# Mutational analysis of a nanobody designed against a mycobacterial DUF732 protein

The target was the DUF732 domain-containing protein of Mycobacterium asiaticum.

Target sequence: MTLQDHNYTKWLSESGVNYQGRVSTQWMIDQAHTTCSMLDQDPTPATYQATMARLVGGPGNFTQQEAKSTVYAAIQTYCHNHISLVFG

Starting nanobody, numbered sequentially along the chain: EVQLQASGGGLVQPGGSLRLSCAASGIDSSDYIMSWYRQAPGKQREVVATILSSGITTYQDSVEGRFTISRDMAKNTVYLQMNSLKPEDTAVYFCNAMDKRNLDLQYWGQGTQVTVSS

The predicted pose of the binder on its target:
């Protein structure tokens, strides 16, 4: 795990995204990179919404709020250039 | 009532330094994700630096290595130390508090003007 990965997991914990027991830490990191890849390809509000919907509909049984916190942490950690999509 | 009071802005020459302060009242800033944003005329507001309650920080690429966000728990105050200032750093700077468990719950401070000019 990289320093970025470590910081990401700490961010998730701080935000109350307690994924352990539902999905692995590596799965969370992989989804963060998928989030960034999606936004790199199409940096639109619709794609941002899709990144959250993927988590809600995925194996972790994430709430909307957990998905929002997860995507926020992913963007802040791995693709900060897309952070304006979180705010509007 | 929640208030975030941003201060410390001013006029500075390129290469200079400023320290911004965000004094919080009505919340314990250690329970919040604290950020500095900035907005230049005609541009969208952008996040500059963020600090978690754990002390983990993130920075916009353009300011990393020059700006440092920190927190003084005793004073309930968040700081932005801005070194090696450039004309492109000219903006109104705002502090923001976001509930770490509910990102829709946010508070904004009034801005403080930073102007970097000869």
């Amino acid at each position: 795990m990289t320093l970025q990965d470590h910081n990401y997991t700490k961010w998730l914990s701080e935000s109350g995204v307690n994924y352990q027991g539902r999905v692995s830490t590596q799965w969370m990191i992989d989804q963060a990179h998928t989030t960034c890849s999606m936004l790199d390809q199409d940096p639109t509000p619709a794609t941002y919404q899709a990144t959250m919907a993927r988590l809600v509909g995925g194996p972790g049984n994430f709430t909307q709020q957990e998905a929002k916190s997860t995507v926020y942490a992913a963007i802040q950690t791995y693709c900060h250039n897309h952070i304006s999509l979180v705010f509007g | 009532e929640v208030q975030l009071q941003a201060s410390g802005g001013g006029l500075v020459q390129p290469g200079g330094s400023l320290r911004l302060s965000c004094a919080a009242s009505g919340i314990d800033s250690s329970d919040y994700i604290m950020s500095w944003y900035r907005q230049a005329p005609g541009k969208q507001r952008e996040v500059v630096a963020t600090i978690l309650s754990s002390g983990i920080t993130t920075y916009q690429d353009s300011v990393e290595g020059r700006f440092t966000i920190s927190r003084d728990m005793a004073k309930n105050t968040v700081y932005l130390q801005m070194n090696s200032l450039k004309p492109e750093d000219t903006a109104v700077y705002f502090c923001n508090a976001m509930d770490k468990r509910n990102l829709d719950l946010q508070y904004w401070g009034q801005g403080t003007q930073v102007t970097v000019s000869s």

All structures and outcomes described here were predicted by computation, and none was measured.

1. N102R altered a CDR3 asparagine that hydrogen-bonded to the target's Gln65. Predicted affinity sank below that of the template, the best design so far and here the starting nanobody. The variant could not be placed reliably, but arginine may have been too long for this short polar contact.

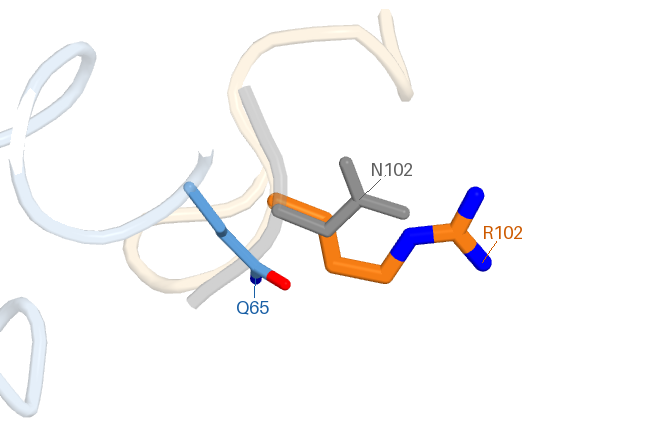
N102R beside target Gln65, with the old side chain in gray, the new one in orange and target residues in blue. The close-ups each come from a single predicted structure, whose polar contacts are dashed; some don't hold up in repeat predictions, and the text doesn't count them.

2. L52V/I56T changed two CDR2 residues: Leu52, which lay against the target's Trp11 and Glu14, and Ile56, which met its Asn7 and Lys10. The pair seemed to hurt predicted binding. No dependable pose emerged. Both mutations removed nonpolar surface, and either could have been responsible.

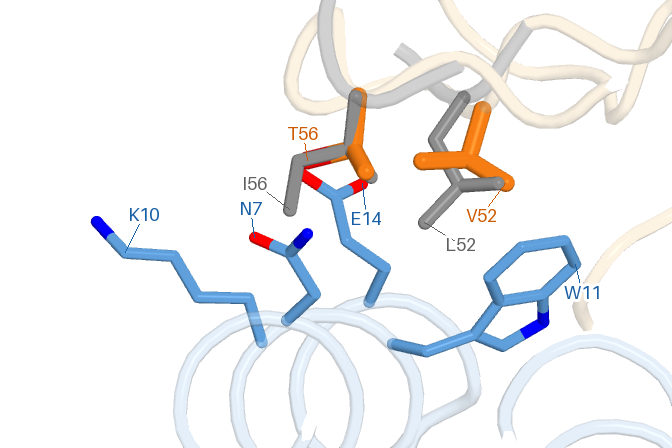
L52V/I56T laid onto the earlier pose, with target Asn7, Lys10, Trp11 and Glu14.

3. I56V alone took one carbon from the side chain touching the target's Asn7 and Lys10. The binder was expected to bind less tightly. Its placement was uncertain, although this template may have depended on the extra reach of isoleucine.

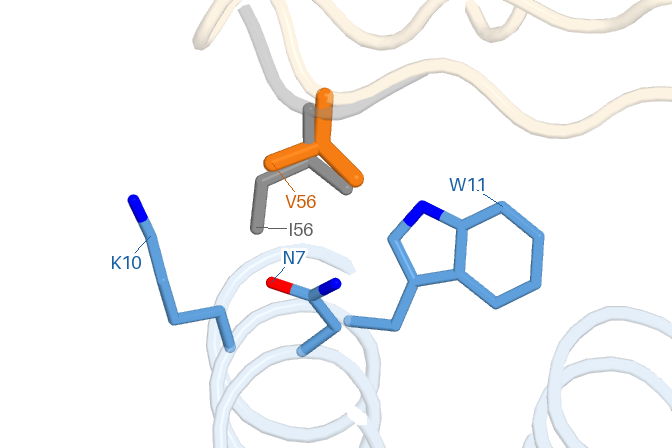
I56V with target Asn7, Lys10 and Trp11.

4. R101Q replaced a CDR3 arginine that only grazed the target's Glu14, Ser15, Gly16 and Gln65. The modelled association was about as strong as in the template, which was retained. Gln101 rested against Ser15 and Gly16, and its backbone hydrogen-bonded to Gln65. Neither these contacts nor the lost charge appeared to matter much.

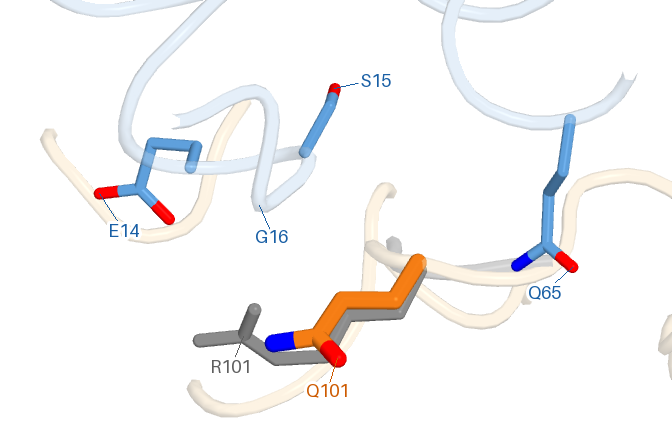
R101Q with target Glu14, Ser15, Gly16 and Gln65.

5. Y59W/D104Y combined a change to CDR2 Tyr59, which brushed the target's His80, with one to CDR3 Asp104, which formed a salt bridge with its Lys68. With both introduced, computed affinity fell. The complex was poorly defined. Tyrosine could not supply the charge for that bridge, though the bulkier tryptophan may also have contributed.

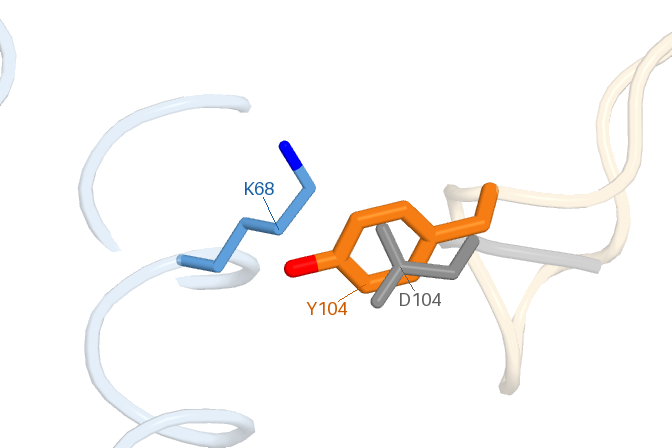
D104Y with target Lys68.

6. D104E lengthened the acidic partner of the target's Lys68 by one methylene. The variant's predicted affinity dropped below the template's, and no trustworthy pose was found. Since the charge was preserved, the salt bridge probably also depended on the shorter reach of aspartate.

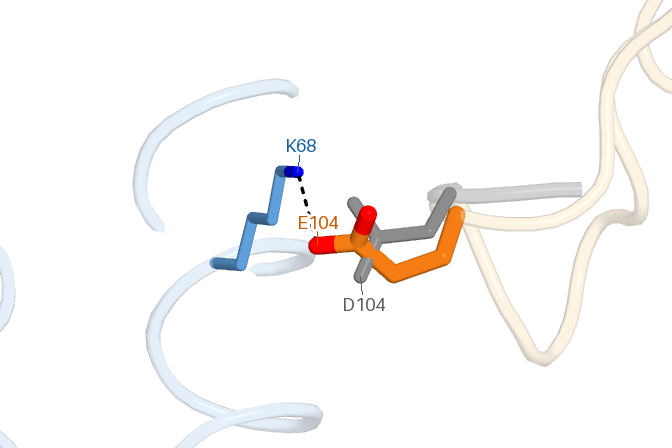
D104E with target Lys68.

7. M98R put a charge in place of a CDR3 methionine lying against the target's Tyr72 and Phe87. The change seemed to help predicted binding, and this design became the template. Arg98 retained only the Phe87 contact, while binder Tyr37 lost Phe87 and binder Thr50 lost Trp11. These losses did not explain the gain; a favorable interaction between arginine's cation and the aromatic ring was one possibility.

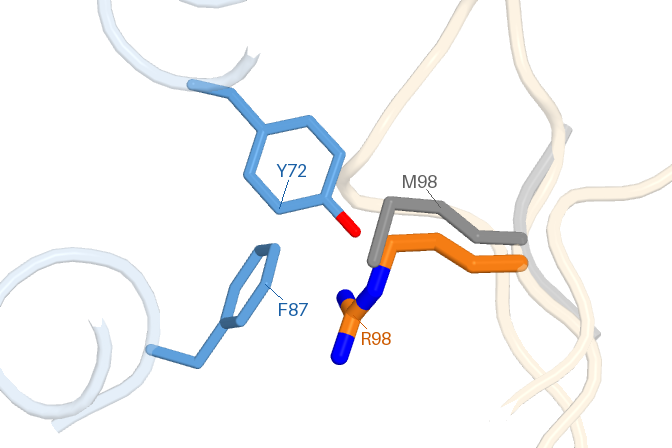
M98R with target Tyr72 and Phe87.

8. K100Q/L103T altered two CDR3 residues. Lys100 touched the target's Glu14 and made a backbone hydrogen bond to Ser15, while Leu103 nestled against its Lys68, Tyr72 and Phe87. The binder was expected to bind far less tightly, and its position was unresolved. Losing a positive charge near Glu14, a hydrophobic anchor, or both could have accounted for this.

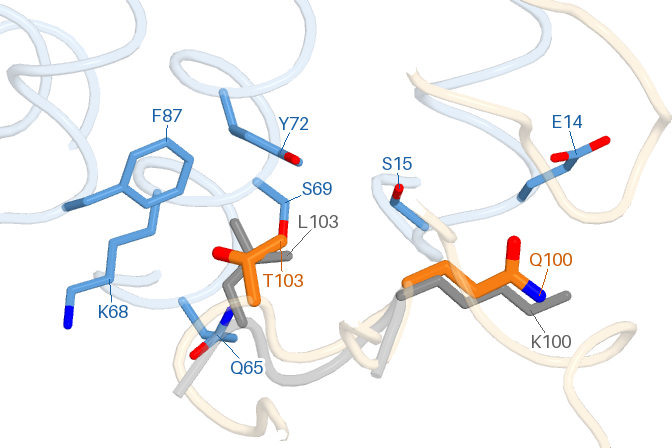
K100Q/L103T with target Glu14, Ser15, Lys68, Tyr72 and Phe87.

9. S54L replaced a CDR2 serine that hydrogen-bonded to the target's Glu14 through both backbone and side chain. The modelled association was weaker than in the template. Leu54 leaned on Lys10 and Glu14 but made neither hydrogen bond. Among other shifts, binder Leu52 lost Glu14 and binder Ile56 lost Lys10, suggesting that the branched side chain disturbed the loop's seating.

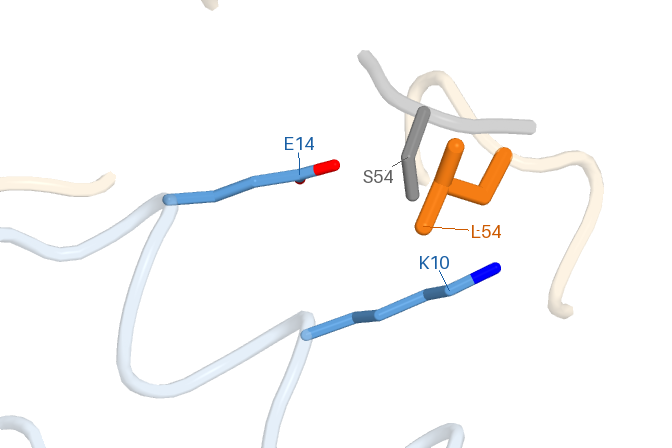
S54L with target Lys10 and Glu14.

10. T50L enlarged a CDR2 residue in only marginal contact with the target's Trp11, Tyr72 and Gln76. Computed affinity fell sharply. No reliable pose was obtained, but the space among these residues may have been too small for leucine.

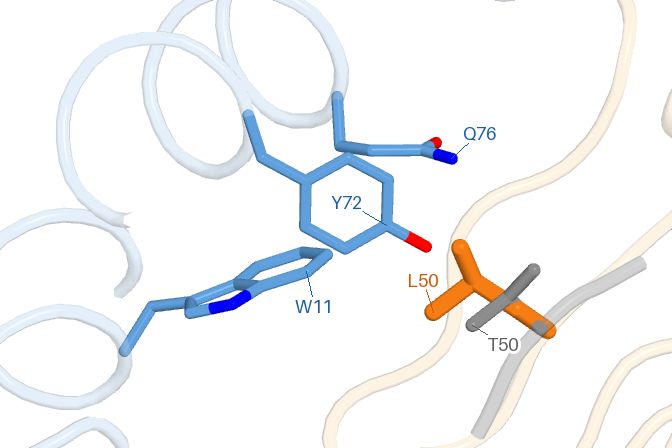
T50L with target Trp11, Tyr72 and Gln76.

11. I56E introduced an acid where isoleucine now touched the target's Asn7, Lys10 and Trp11. Predicted affinity sank far below the template's. The binder shifted, and Glu56 lay against and hydrogen-bonded to the target's His80. Binder residues Ile33, Tyr37 and Thr50 gained contacts with Phe87, but Leu52 left Trp11 and Glu14, and Val47 left Ile83. The original site apparently suited a nonpolar side chain better, despite the nearby lysine.

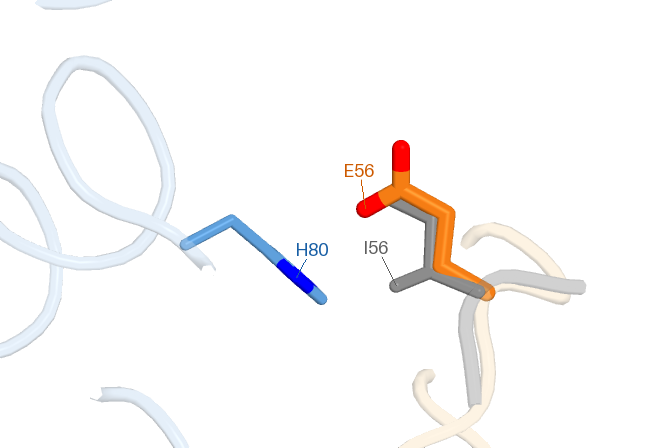
I56E with target His80, the old binder laid onto the new pose.

12. I56Y placed an aromatic ring at the same position, where isoleucine met the target's Asn7, Lys10 and Trp11. The change seemed to hurt predicted binding severely. The pose was indeterminate, and the ring was plausibly too large to fit against this helix.

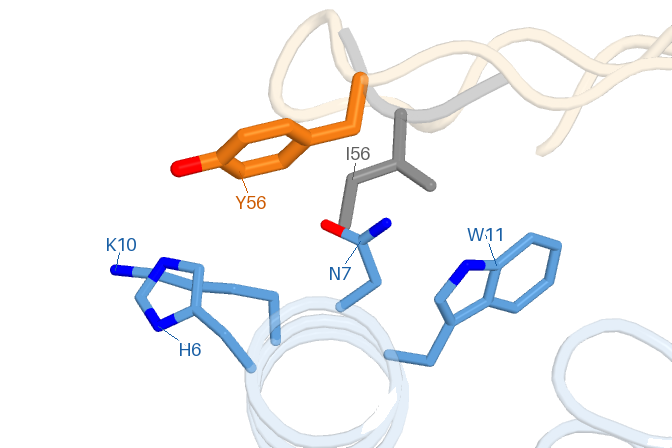
I56Y with target His6, Asn7, Lys10 and Trp11.

13. I33Y/I56V enlarged CDR1 Ile33, which touched the target's Tyr72, and shortened Ile56 beside its Asn7, Lys10 and Trp11. The binder was expected to bind far more tightly, and both mutations entered the template. Tyr33 contacted Trp11 and Tyr72 and hydrogen-bonded to the Ser15 side chain and the backbones of Trp11 and Ser15. Val56 kept only Asn7 and Lys10. Elsewhere in the binder, Thr50 regained Trp11, Ser53 added a backbone hydrogen bond to Glu14, and Lys100 lost its bond to Ser15. Because I56V had been unfavorable on an earlier template, tyrosine was the likelier source of the gain, but it was never tested alone.

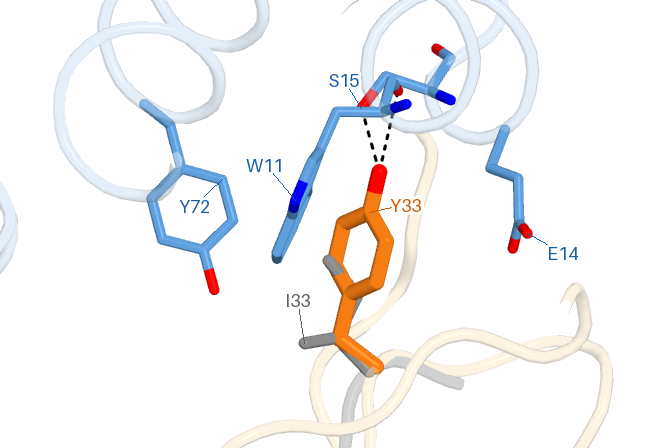
I33Y with target Trp11, Glu14, Ser15 and Tyr72.

14. R98L substituted a hydrophobic residue for the arginine resting on the target's Phe87. The modelled association was much weaker than in the template. Leu98 touched both Tyr72 and Phe87, as methionine had. Both nonpolar residues thus reached Tyr72 yet fared worse than arginine, which suggested that charge or length mattered more here than added packing.

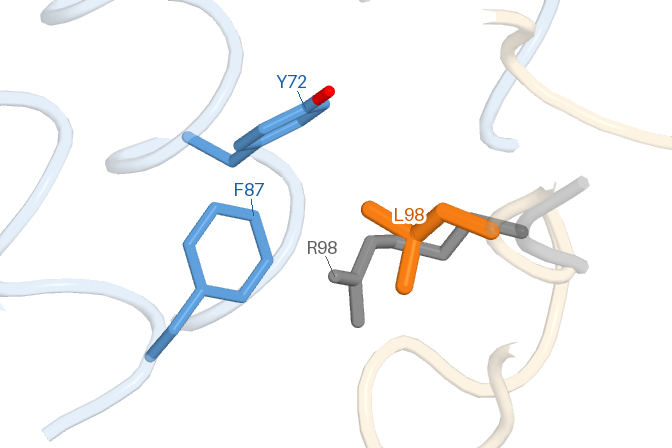
R98L with target Tyr72 and Phe87.

15. L52I moved the branch point of the side chain contacting the target's Trp11 and Glu14. Computed affinity rose, and the mutation was carried forward. Ile52 kept both contacts and also reached Lys10, although binder Tyr33 lost hydrogen bonds to the Trp11 backbone and to Ser15. A better fit along the helix presumably outweighed those losses.

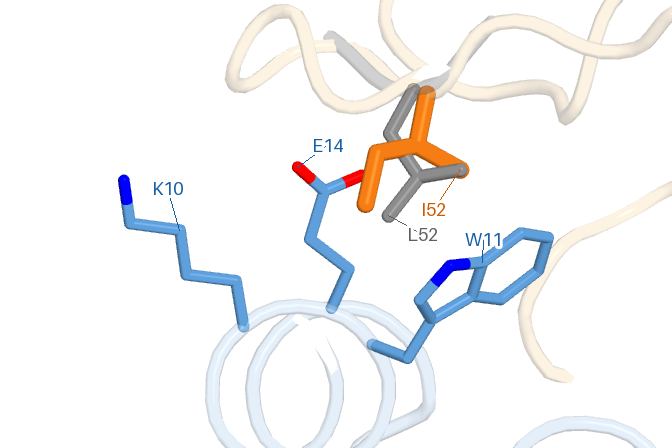
L52I with target Lys10, Trp11 and Glu14.

16. S54M removed the hydroxyl from the serine doubly hydrogen-bonded to the target's Glu14. Predicted affinity stayed about level, and the template was unchanged. Met54 lay along Lys10 and Glu14 and, unlike leucine, preserved the backbone hydrogen bond. Its flexibility may have allowed this, although the two were tested on different templates.

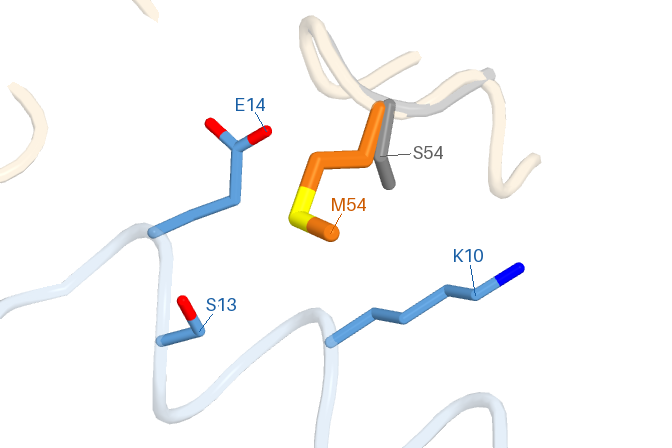
S54M with target Lys10, Ser13 and Glu14.

17. T58Q lengthened a CDR2 threonine that touched the target's Trp11 and Gln76 and hydrogen-bonded to the latter. The change seemed to hurt predicted binding. Gln58 left Trp11, bonding instead to the Gln76 backbone and touching His80. In the binder, Tyr33 recovered its hydrogen bonds and Val56 reached Trp11, but Tyr59 lost its backbone bond to His80 and Leu103 lost Phe87. The compact threonine probably fitted better between Trp11 and Gln76.

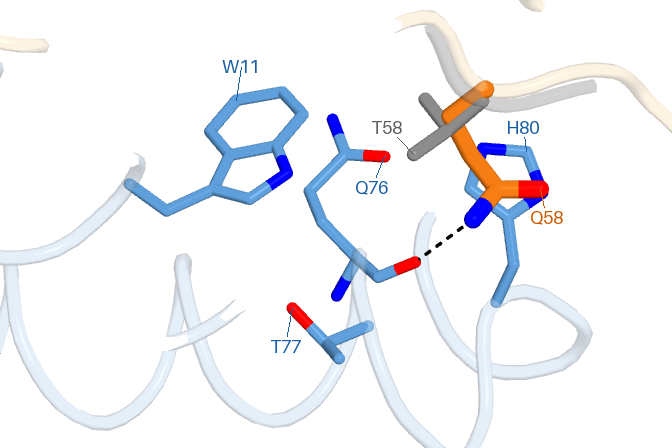
T58Q with target Trp11, Gln76, Thr77 and His80.

18. V56Q/R101H changed the valine beside the target's Asn7 and Lys10 and the arginine whose backbone now hydrogen-bonded to its Gln65. The binder was expected to bind much less tightly. Both new residues preserved those contacts, and His101 added a bond to the Ser15 backbone, but binder Ser54 lost its side-chain bond to Glu14. The earlier sensitivity of position 56 pointed toward the glutamine, although the mutations were not separated.

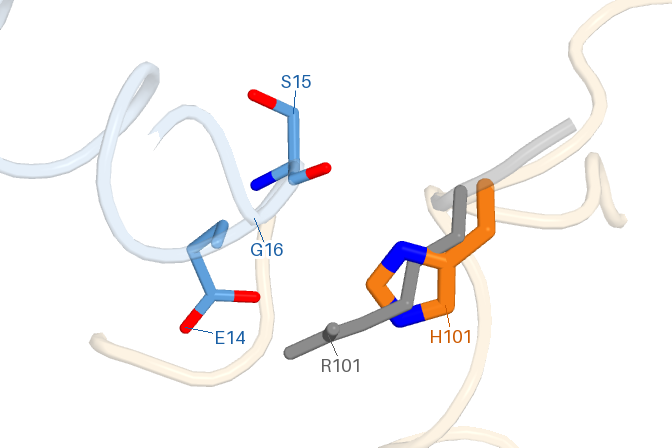
R101H with target Glu14, Ser15 and Gly16.

19. Y59K replaced the tyrosine whose backbone now hydrogen-bonded to the target's His80. The modelled association was about as strong as before, and the template was kept. Lys59 only skimmed His80, so neither the ring nor that bond appeared essential.

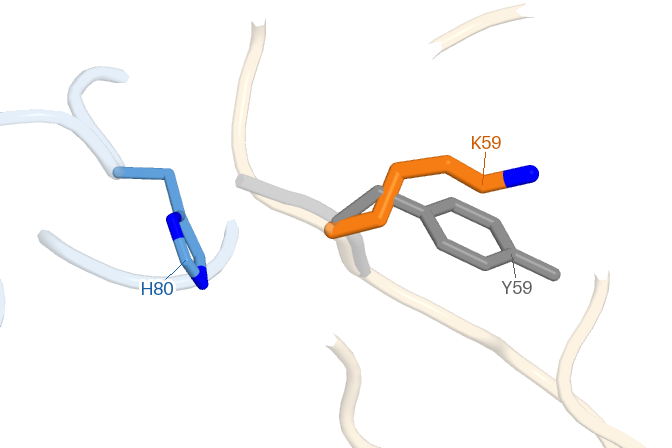
Y59K with target His80.

The best design overall was design 15, carrying I33Y/L52I/I56V/M98R. Its interface was modelled with confidence, and it was predicted to bind far better than the starting nanobody.

Final sequence: EVQLQASGGGLVQPGGSLRLSCAASGIDSSDYYMSWYRQAPGKQREVVATIISSGVTTYQDSVEGRFTISRDMAKNTVYLQMNSLKPEDTAVYFCNARDKRNLDLQYWGQGTQVTVSS

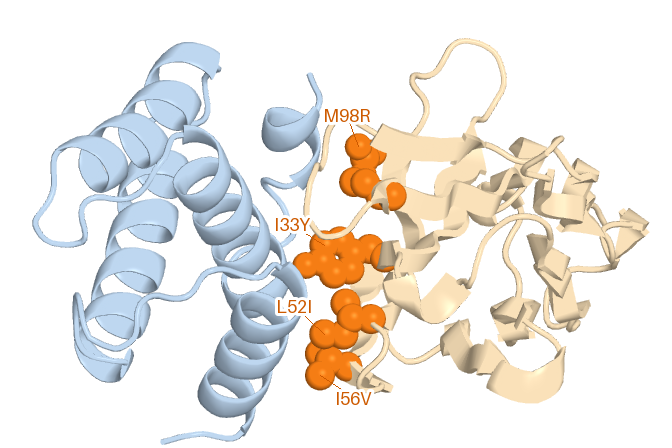
The final complex, with the target in pale blue, the binder in pale orange and side chains differing from the start as orange spheres.

The predictions favored a binder that covered the target's Trp11 and Tyr72 and gripped the helix from Asn7 to Glu14. In the binder, this meant tyrosine at 33 spanning the two aromatic residues, isoleucine at 52, a compact aliphatic residue at 56 (valine when paired with Tyr33), and small threonines at 50 and 58. Binder Ser53 and Ser54 hydrogen-bonded to Glu14, and Lys100 formed a salt bridge with it. Also in CDR3, the predictions favored arginine at 98 against the target's Phe87, asparagine over arginine at 102, and aspartate at 104 opposite Lys68, with Leu103 retained against Lys68, Tyr72 and Phe87.

Binder positions 54, 59 and 101 tolerated methionine, lysine and glutamine, respectively, without predicted gain. The predictions argued against longer side chains at 50, 58 and 104, leucine at 54, acidic or aromatic residues at 56, and methionine or leucine at 98. Additional contacts alone were a poor guide to predicted affinity.